# Shaping a minibinder against a Bacteroidota ABC transporter ATPase

Target sequence, possibly a single domain of the ATPase: MYVNFNDLNKNSKVWVFQSSPEIPESLLDNISNDSKDFLNQLNSHGNSLKGSFKLIYNHFLVIAVENIENEISGCSIDTITRFIKNLELIYNLSFFDRLIVKYKEHNNIKSTSLHEFKSDCKTKKISDKVTVFNNLVKNIDELENIWETNIQNTWLKRFLDDE

Starting binder, 82 residues: EEEEEEEEEERVEKLREIFKEFGFRLKEKDIRKFFRAFNKYMKRKGLSRDDEEIDDIYYAIIKSYKVQFGNEGLDLLIEELR

Structure prediction before any mutation:
Amino acid sequence: MYVNFNDLNKNSKVWVFQSSPEIPESLLDNISNDSKDFLNQLNSHGNSLKGSFKLIYNHFLVIAVENIENEISGCSIDTITRFIKNLELIYNLSFFDRLIVKYKEHNNIKSTSLHEFKSDCKTKKISDKVTVFNNLVKNIDELENIWETNIQNTWLKRFLDDE
Amino acid sequence: EEEEEEEEEERVEKLREIFKEFGFRLKEKDIRKFFRAFNKYMKRKGLSRDDEEIDDIYYAIIKSYKVQFGNEGLDLLIEELR
Repeated sequence: MYVNFNDLNKNSKVWVFQSSPEIPESLLDNISNDSKDFLNQLNSHGNSLKGSFKLIYNHFLVIAVENIENEISGCSIDTITRFIKNLELIYNLSFFDRLIVKYKEHNNIKSTSLHEFKSDCKTKKISDKVTVFNNLVKNIDELENIWETNIQNTWLKRFLDDE
Repeated sequence: EEEEEEEEEERVEKLREIFKEFGFRLKEKDIRKFFRAFNKYMKRKGLSRDDEEIDDIYYAIIKSYKVQFGNEGLDLLIEELR
């Protein structure tokens, strides 16, 4: 059941899907309506699950689902994955390119390959204080507090000098 | 042939270690299934075969998947790579 994002409790589970390329402005309403339809049909063992979504910076689709009985069953992972793959086919986007790194430069979202990101960190074209996106956040509390964060708080710090 | 088998076994052992680091306890056949899918992925993407870069790519894929989806759906990751 689709609800307003702010109506979900903070321990609701999230999945962050980053788009490659940037989501065209013309598709935002279509993806929003598809996300609402998906969430309205979402259930666990015949019970409706409350869920919501966000489209952030035209680069990220976030799916959030309420956490009932401490843990979400594995069936919602497969269901969410099928929904996202349908979006890829319909809109010719990629949400599963795990080798694209997104970072913030002067309030603009940049996308680059893992290879180029590593090289740019080594040559200091990218600051060792750059803002990156921890798409590994697990719930809404983490999404709000540590998703957009300094590179040194993320696994990407491995590409910085160890000094 | 023997050189290729030895190199493959080294990569499979490295993969086993990386999966173990993230809490995966995979059967040998599943590690090898991932390894074959990953090699197809690398060729499809035209990515470097430098050992340091390969490890960075393993880490990026497996860590991001583990945190996002937990232990469930590893077969979905393998299909994503194929």

The site spans the target's Trp15 strand, its Ile77 helix, the loop from Phe96 to Leu99, Leu136, and helices bearing His115, Lys118, Trp155 and Arg158. The binder meets it mainly with helix 3, the preceding loop and helix 4. All structures and binding changes here are computed from modelled interfaces, not measured. Each mutant is made from the current lead, initially the starting binder, and compared with it.

## Helix 3 and the preceding loop

The first mutant changes binder glutamate 53 to aspartate, serine 64 to arginine and valine 67 to leucine. The original residues hydrogen-bond to the target's His115, hydrogen-bond to its Arg98 and touch its Leu136, respectively. The mutant is predicted to engage the target about as tightly as the current lead, which stays. Asp53 forms a salt bridge with the target's Lys118, Arg64 lies against Arg98 without the hydrogen bond, and Leu67 makes no steady contact. Gains and losses may cancel.

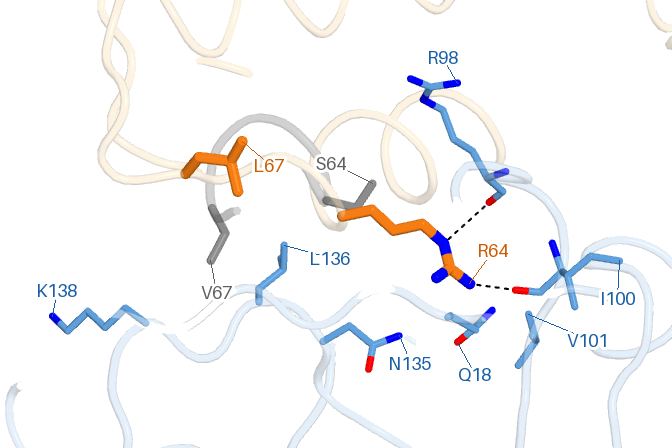
Serine 64 to arginine and valine 67 to leucine near the target's Arg98 and Leu136, with old side chains gray, new ones orange and target residues blue. These views use one predicted model apiece and draw its polar contacts as dashes; the text follows the consensus of the predictions, so the two can differ.

Binder aspartate 56, which bridges to the target's Lys118 and Arg158 and touches Phe159, goes to leucine. This variant's predicted binding underperforms the current lead, and it is dropped. The model cannot place it reliably. Leucine is similar in size but cannot pair with two positive side chains, so the lost charge is the likely cause.

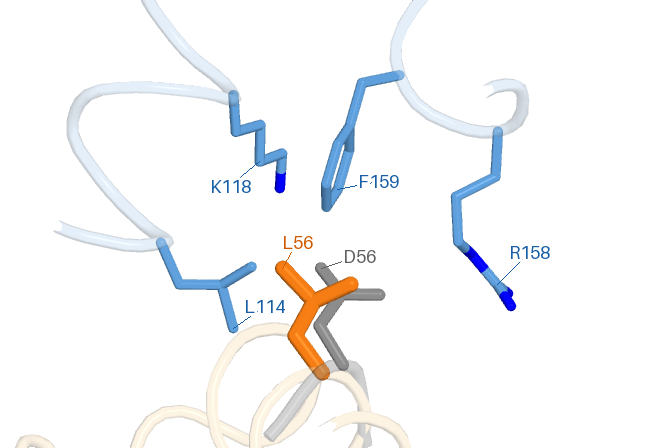
Aspartate 56 to leucine, with the target's Lys118, Arg158 and Phe159.

Next, binder alanine 60 goes to isoleucine and glutamate 80 to threonine. The alanine sits against the target's Trp155; the glutamate touches its Phe96 and pairs with Arg98. The substitutions are expected to lower affinity and are not kept. Again the binding mode is uncertain. A branched side chain may crowd the tryptophan, but the two changes cannot be separated.

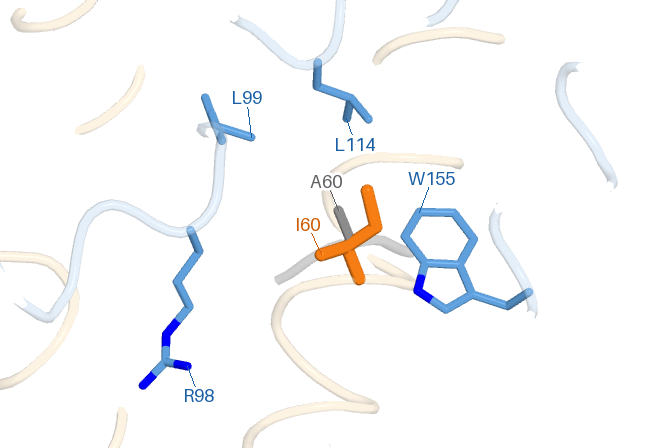
Alanine 60 to isoleucine, with the target's Leu99, Leu114 and Trp155.

Another mutant takes binder glutamate 53 to threonine, aspartate 55 to tyrosine and arginine 82 to glutamine. Only the glutamate has a steady partner, the target's His115. This binder is predicted to engage the target far more tightly and becomes the current lead. Thr53 rests against His115, while Tyr55 and Gln82 make no lasting contact. The binder's Glu80 loses its bridge to Arg98, and its Glu72 approaches the target's like-charged Asp78. These contacts do not explain so large a gain, and no single substitution can take the credit.

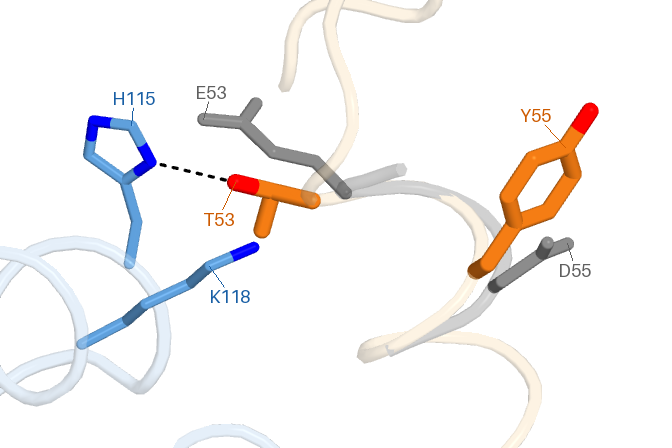
Glutamate 53 to threonine and aspartate 55 to tyrosine, with the target's His115 and Lys118.

Binder aspartate 56 now goes to asparagine, isoleucine 61 to valine and glutamine 68 to methionine. Asp56 holds its two salt bridges, Ile61 touches the target's Leu99, and Gln68 hydrogen-bonds to the target's Trp15, Val16 and Arg98. Predicted binding falls far below the current lead's, so the mutant is dropped. No dependable arrangement emerges. Losing the charge at 56 fits the leucine result, though methionine also removes glutamine's hydrogen-bonding amide and valine offers less surface.

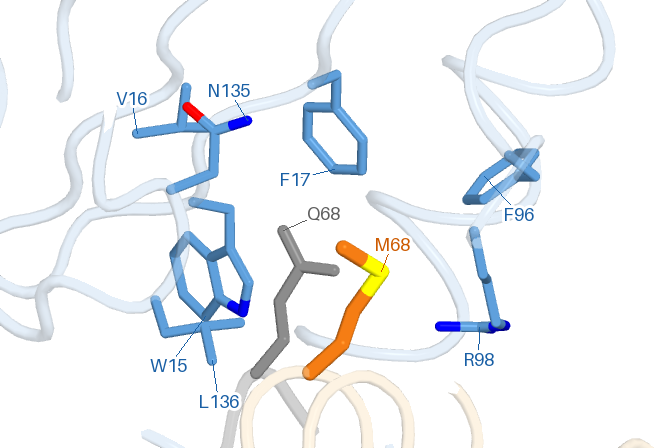
Glutamine 68 to methionine, with the target's Trp15, Val16 and Arg98.

Binder glutamate 52, which in the current lead only grazes the target's Lys118, goes to valine. The substitution is expected to lower affinity sharply and is discarded. The model finds no convincing placement, which so faint a contact hardly explains. Perhaps valine distorts the loop, or the negative charge helps at a distance.

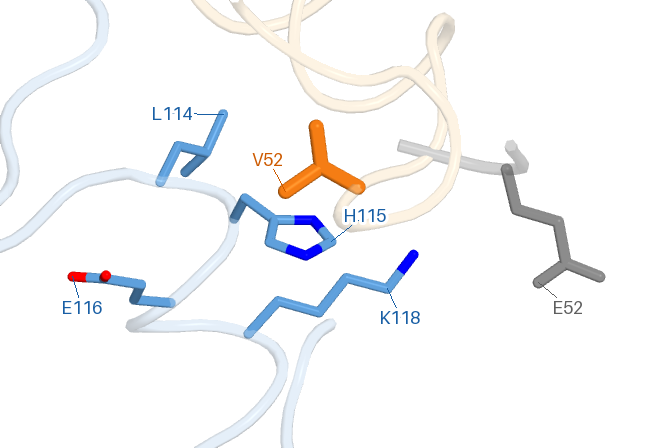
Glutamate 52 to valine, laid onto the earlier design's pose, with the target's His115 and Lys118.

## Helices 2 and 4 and the end of helix 3

Binder aspartate 75, with no steady target contact, goes to arginine. This binder is predicted to engage the target more tightly and takes over as the current lead. Arg75 forms a salt bridge with the target's Asp78, and the binder's Ile61 gains contact with Arg98. The charge reversal probably helps by giving an acidic patch a partner where the binder previously offered only more negative charge.

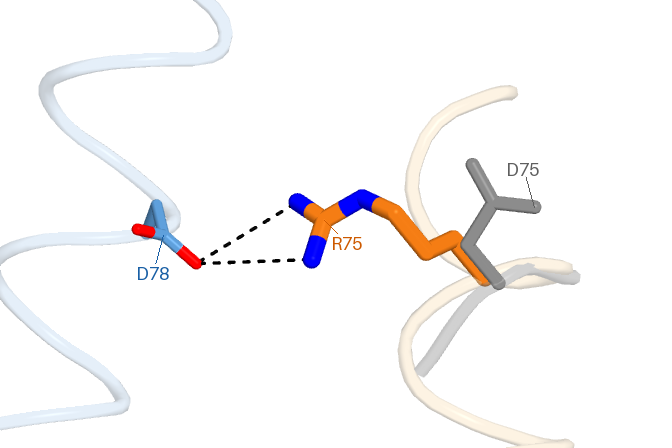
Aspartate 75 to arginine, with the target's Asp78.

Binder lysine 45 and leucine 76 both go to isoleucine. The lysine pairs with the target's Asp97, and the leucine brushes its Ile77, Asp78 and Thr81. The variant's computed binding underperforms the current lead by a wide margin, and it is dropped. Ile45 has no steady partner and Ile76 only skims Thr81. The binder's Phe69 also loses Trp15 and Thr81, and Ile61 loses Arg98. The missing salt bridge could be responsible, as could beta-branching at 76 disturbing the neighbouring packing.

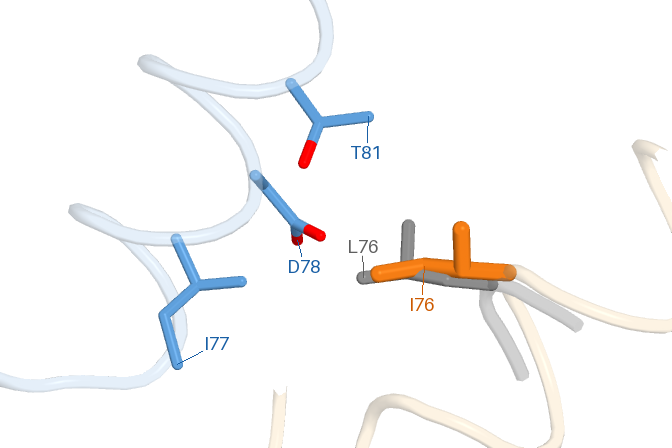
Leucine 76 to isoleucine, with the target's Ile77, Asp78 and Thr81.

Changing binder lysine 45 to arginine alters that same partner of the target's Asp97. This is expected to leave affinity essentially intact, and the lysine stays. Arginine keeps the salt bridge, suggesting that either long, basic side chain serves.

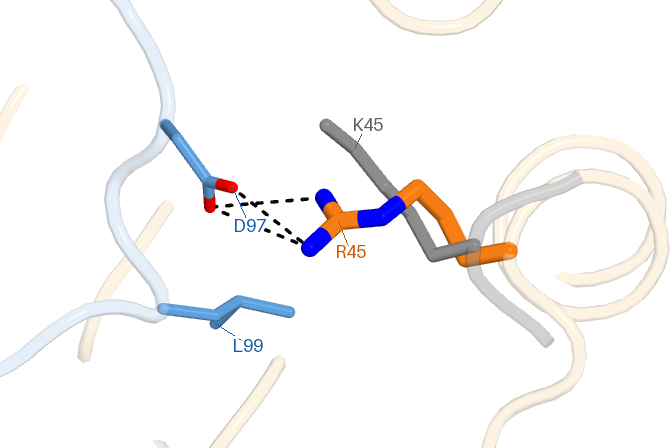
Lysine 45 to arginine, with the target's Asp97 and Leu99.

Binder phenylalanine 69, nestled against the target's Trp15, Ile77 and Thr81, goes to lysine. The mutant is predicted to engage the target far less tightly and is set aside. Lys69 finds no steady contact, and the binder's residues 45, 53 and 61 lose contacts too, although Glu80 regains its bridge to Arg98. A flexible, charged side chain probably cannot replace a ring on this largely nonpolar patch, and the distant losses suggest that the whole binder shifts.

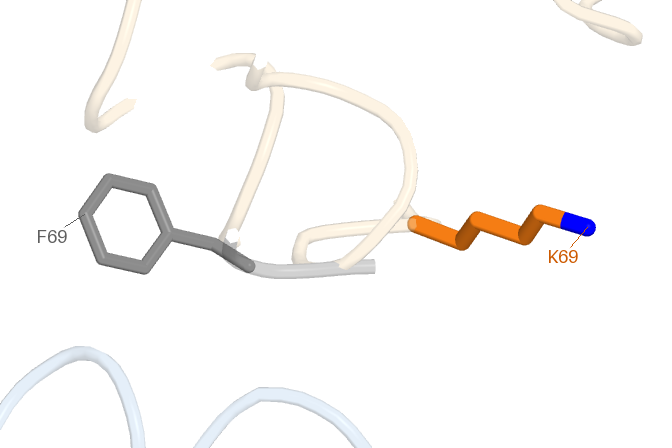
Phenylalanine 69 to lysine, with the old binder laid onto the new pose and no target residue near enough to draw.

## Around the target's Arg98 and Leu99

Binder leucine 47, in light contact with the target's Leu99, goes to arginine. Predicted binding parallels the current lead, which is retained. Arg47 hydrogen-bonds to the target's Ser113 and the binder's Lys45 settles against Leu99, but its Lys63 leaves Trp155. The exchange appears to be about even.

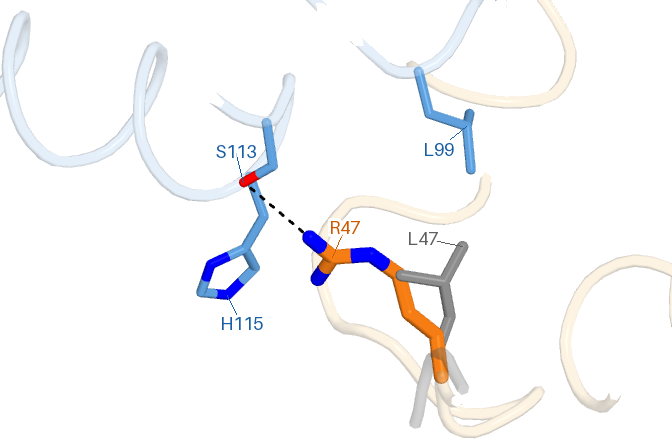
Leucine 47 to arginine, with the target's Leu99, Ser113 and His115.

The next mutant changes binder leucine 47 to glutamine and serine 64 to aspartate, the serine being a hydrogen-bond partner of the target's Arg98. The pair is expected to lower affinity greatly and is not kept. Gln47 brushes the target's Leu99, Ser113 and His115, while Asp64 forms a salt bridge with Arg98 and touches Leu136. Elsewhere, the binder's Leu76 and Glu80 gain packing, but Thr53 loses His115 and Glu80 loses a bridge to the target's Lys85. Partly burying a carboxylate may cost more than the new ion pair returns, though Gln47 could share the blame.

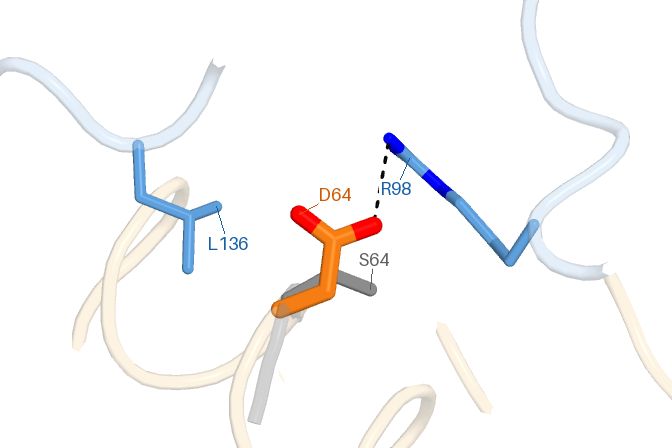
Serine 64 to aspartate, with the target's Arg98 and Leu136.

Binder tyrosine 65, lying against the target's Arg98, goes to phenylalanine. This mutant is predicted to bind about as tightly as the current lead, so the tyrosine stays. Phe65 keeps the contact, and the target's Lys85 trades the binder's Glu80 for Glu79. The hydroxyl seems dispensable here.

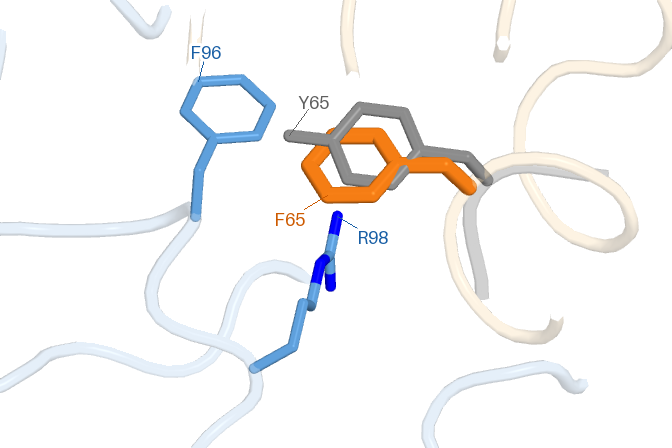
Tyrosine 65 to phenylalanine, with the target's Phe96 and Arg98.

Binder isoleucine 57, which touches the target's Leu99, goes to leucine, and phenylalanine 69, on the Trp15 and Ile77 patch, to tryptophan. Modelled binding falls well short of the current lead's, and the mutant is dropped. Leu57 keeps its contact, while Trp69 reaches the target's Phe17 but gives up Thr81. The binder's Ile61 loses Arg98, and Glu80 loses Lys85. The larger ring may wedge the surfaces apart, although it is not tested alone.

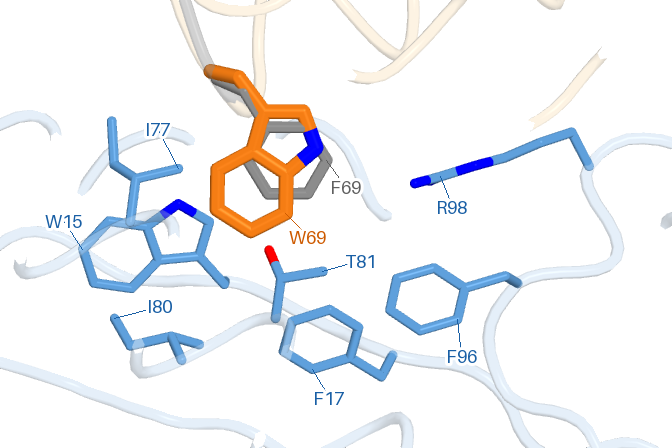
Phenylalanine 69 to tryptophan, with the target's Trp15, Phe17, Ile77 and Thr81.

Binder isoleucine 18 goes to leucine and isoleucine 61 to tyrosine. The former has no steady target contact; the latter touches the target's Arg98 and Leu99. The substitutions are expected to raise affinity, and this mutant becomes the current lead. Tyr61 keeps both contacts and adds a hydrogen bond to the Arg98 backbone. The binder's Lys45 and Leu47 close onto Leu99 and Thr53 reaches Lys118, while Lys63 leaves Trp155. Tyrosine plausibly suits a loop offering both nonpolar surface and exposed backbone, but Leu18, still without contacts, could contribute through the fold.

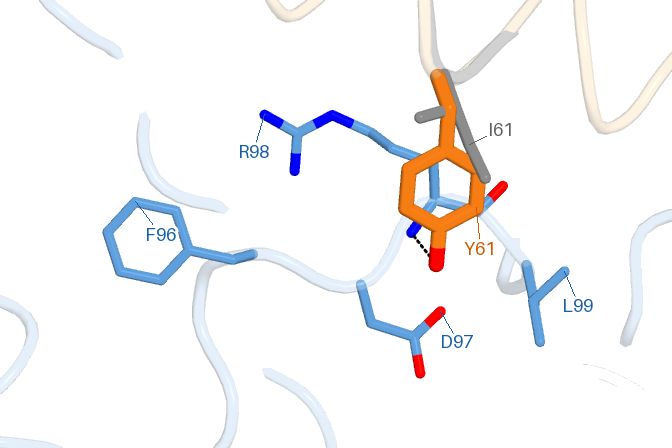
Isoleucine 61 to tyrosine, with the target's loop from Phe96 to Leu99.

Binder lysine 33 then goes to glutamate, lysine 45 to arginine and isoleucine 57 to threonine. Lys33 has no steady partner, and the other two touch the target's Leu99. The mutant is predicted to engage the target about as tightly as the current lead and is not adopted. Arg45 and Thr57 both keep Leu99, Arg45 bridges to Asp97, and Glu33 stays unengaged. The binder's Glu52 loses contact with His115, perhaps offsetting the added bridge.

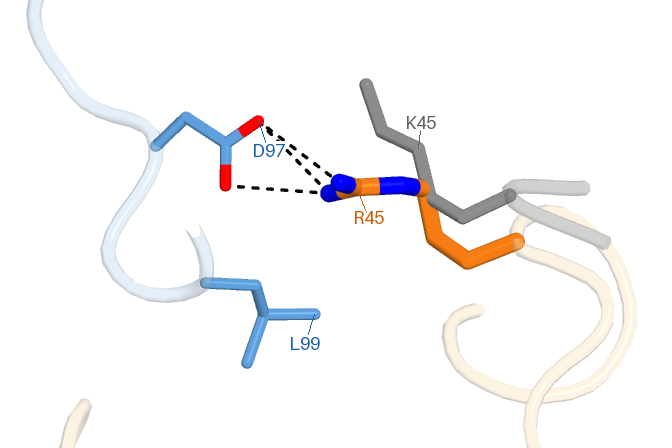
Lysine 45 to arginine, with the target's Asp97 and Leu99.

## Facing the target's Trp155 and Asp78

Binder tyrosine 59 goes to lysine and glutamate 72 to asparagine. The tyrosine lies against the target's Trp155 and Arg158; the glutamate touches its Ile77, close to the like-charged Asp78. Predicted binding underperforms the current lead substantially, and the mutant is dropped. Asn72 hydrogen-bonds to the target's Asp78 and Gly74 backbone, but Lys59 makes no steady contact. The binder's Ile57 gains Leu114, while Glu52 and Thr53 both lose His115. Losing the ring and placing a positive charge near Arg158 probably outweighs any benefit at 72.

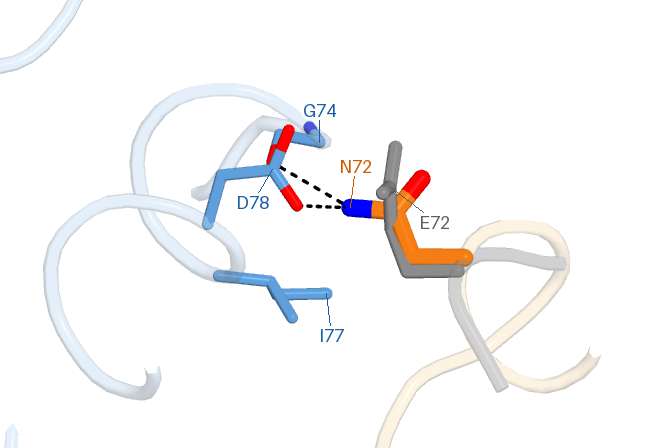
Glutamate 72 to asparagine, with the target's Gly74, Ile77 and Asp78.

## The assembled interface

The best design is the lead that introduced Tyr61: EEEEEEEEEERVEKLRELFKEFGFRLKEKDIRKFFRAFNKYMKRKGLSRDDETIYDIYYAYIKSYKVQFGNEGLRLLIEELQ

It differs from the start at Leu18, Thr53, Tyr55, Tyr61, Arg75 and Gln82. Its interface is modelled with confidence, and its predicted binding is far stronger than the starting binder's.

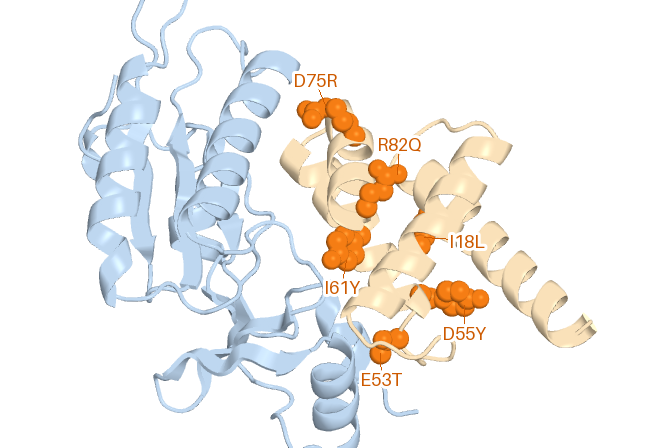
The final complex, with the target pale blue, the binder pale orange and side chains that differ from the start as orange spheres.

The predictions favor a binder with aspartate at 56 for the target's Lys118 and Arg158, phenylalanine at 69 for its Trp15 and Ile77 patch, arginine at 75 for its Asp78, and glutamate at 52. On evidence from combined substitutions, they also favor tyrosine at 61 against the target's Arg98 and Leu99, threonine at 53 by His115, tyrosine at 59 and a small residue at 60 against Trp155, glutamine at 68 and leucine at 76. Binder position 45 accepts lysine or arginine, 47 leucine or arginine, and 65 tyrosine or phenylalanine. The predictions argue against neutralizing 56, placing valine at 52 or lysine at 69 and, less certainly, enlarging the ring at 69 or putting aspartate at 64.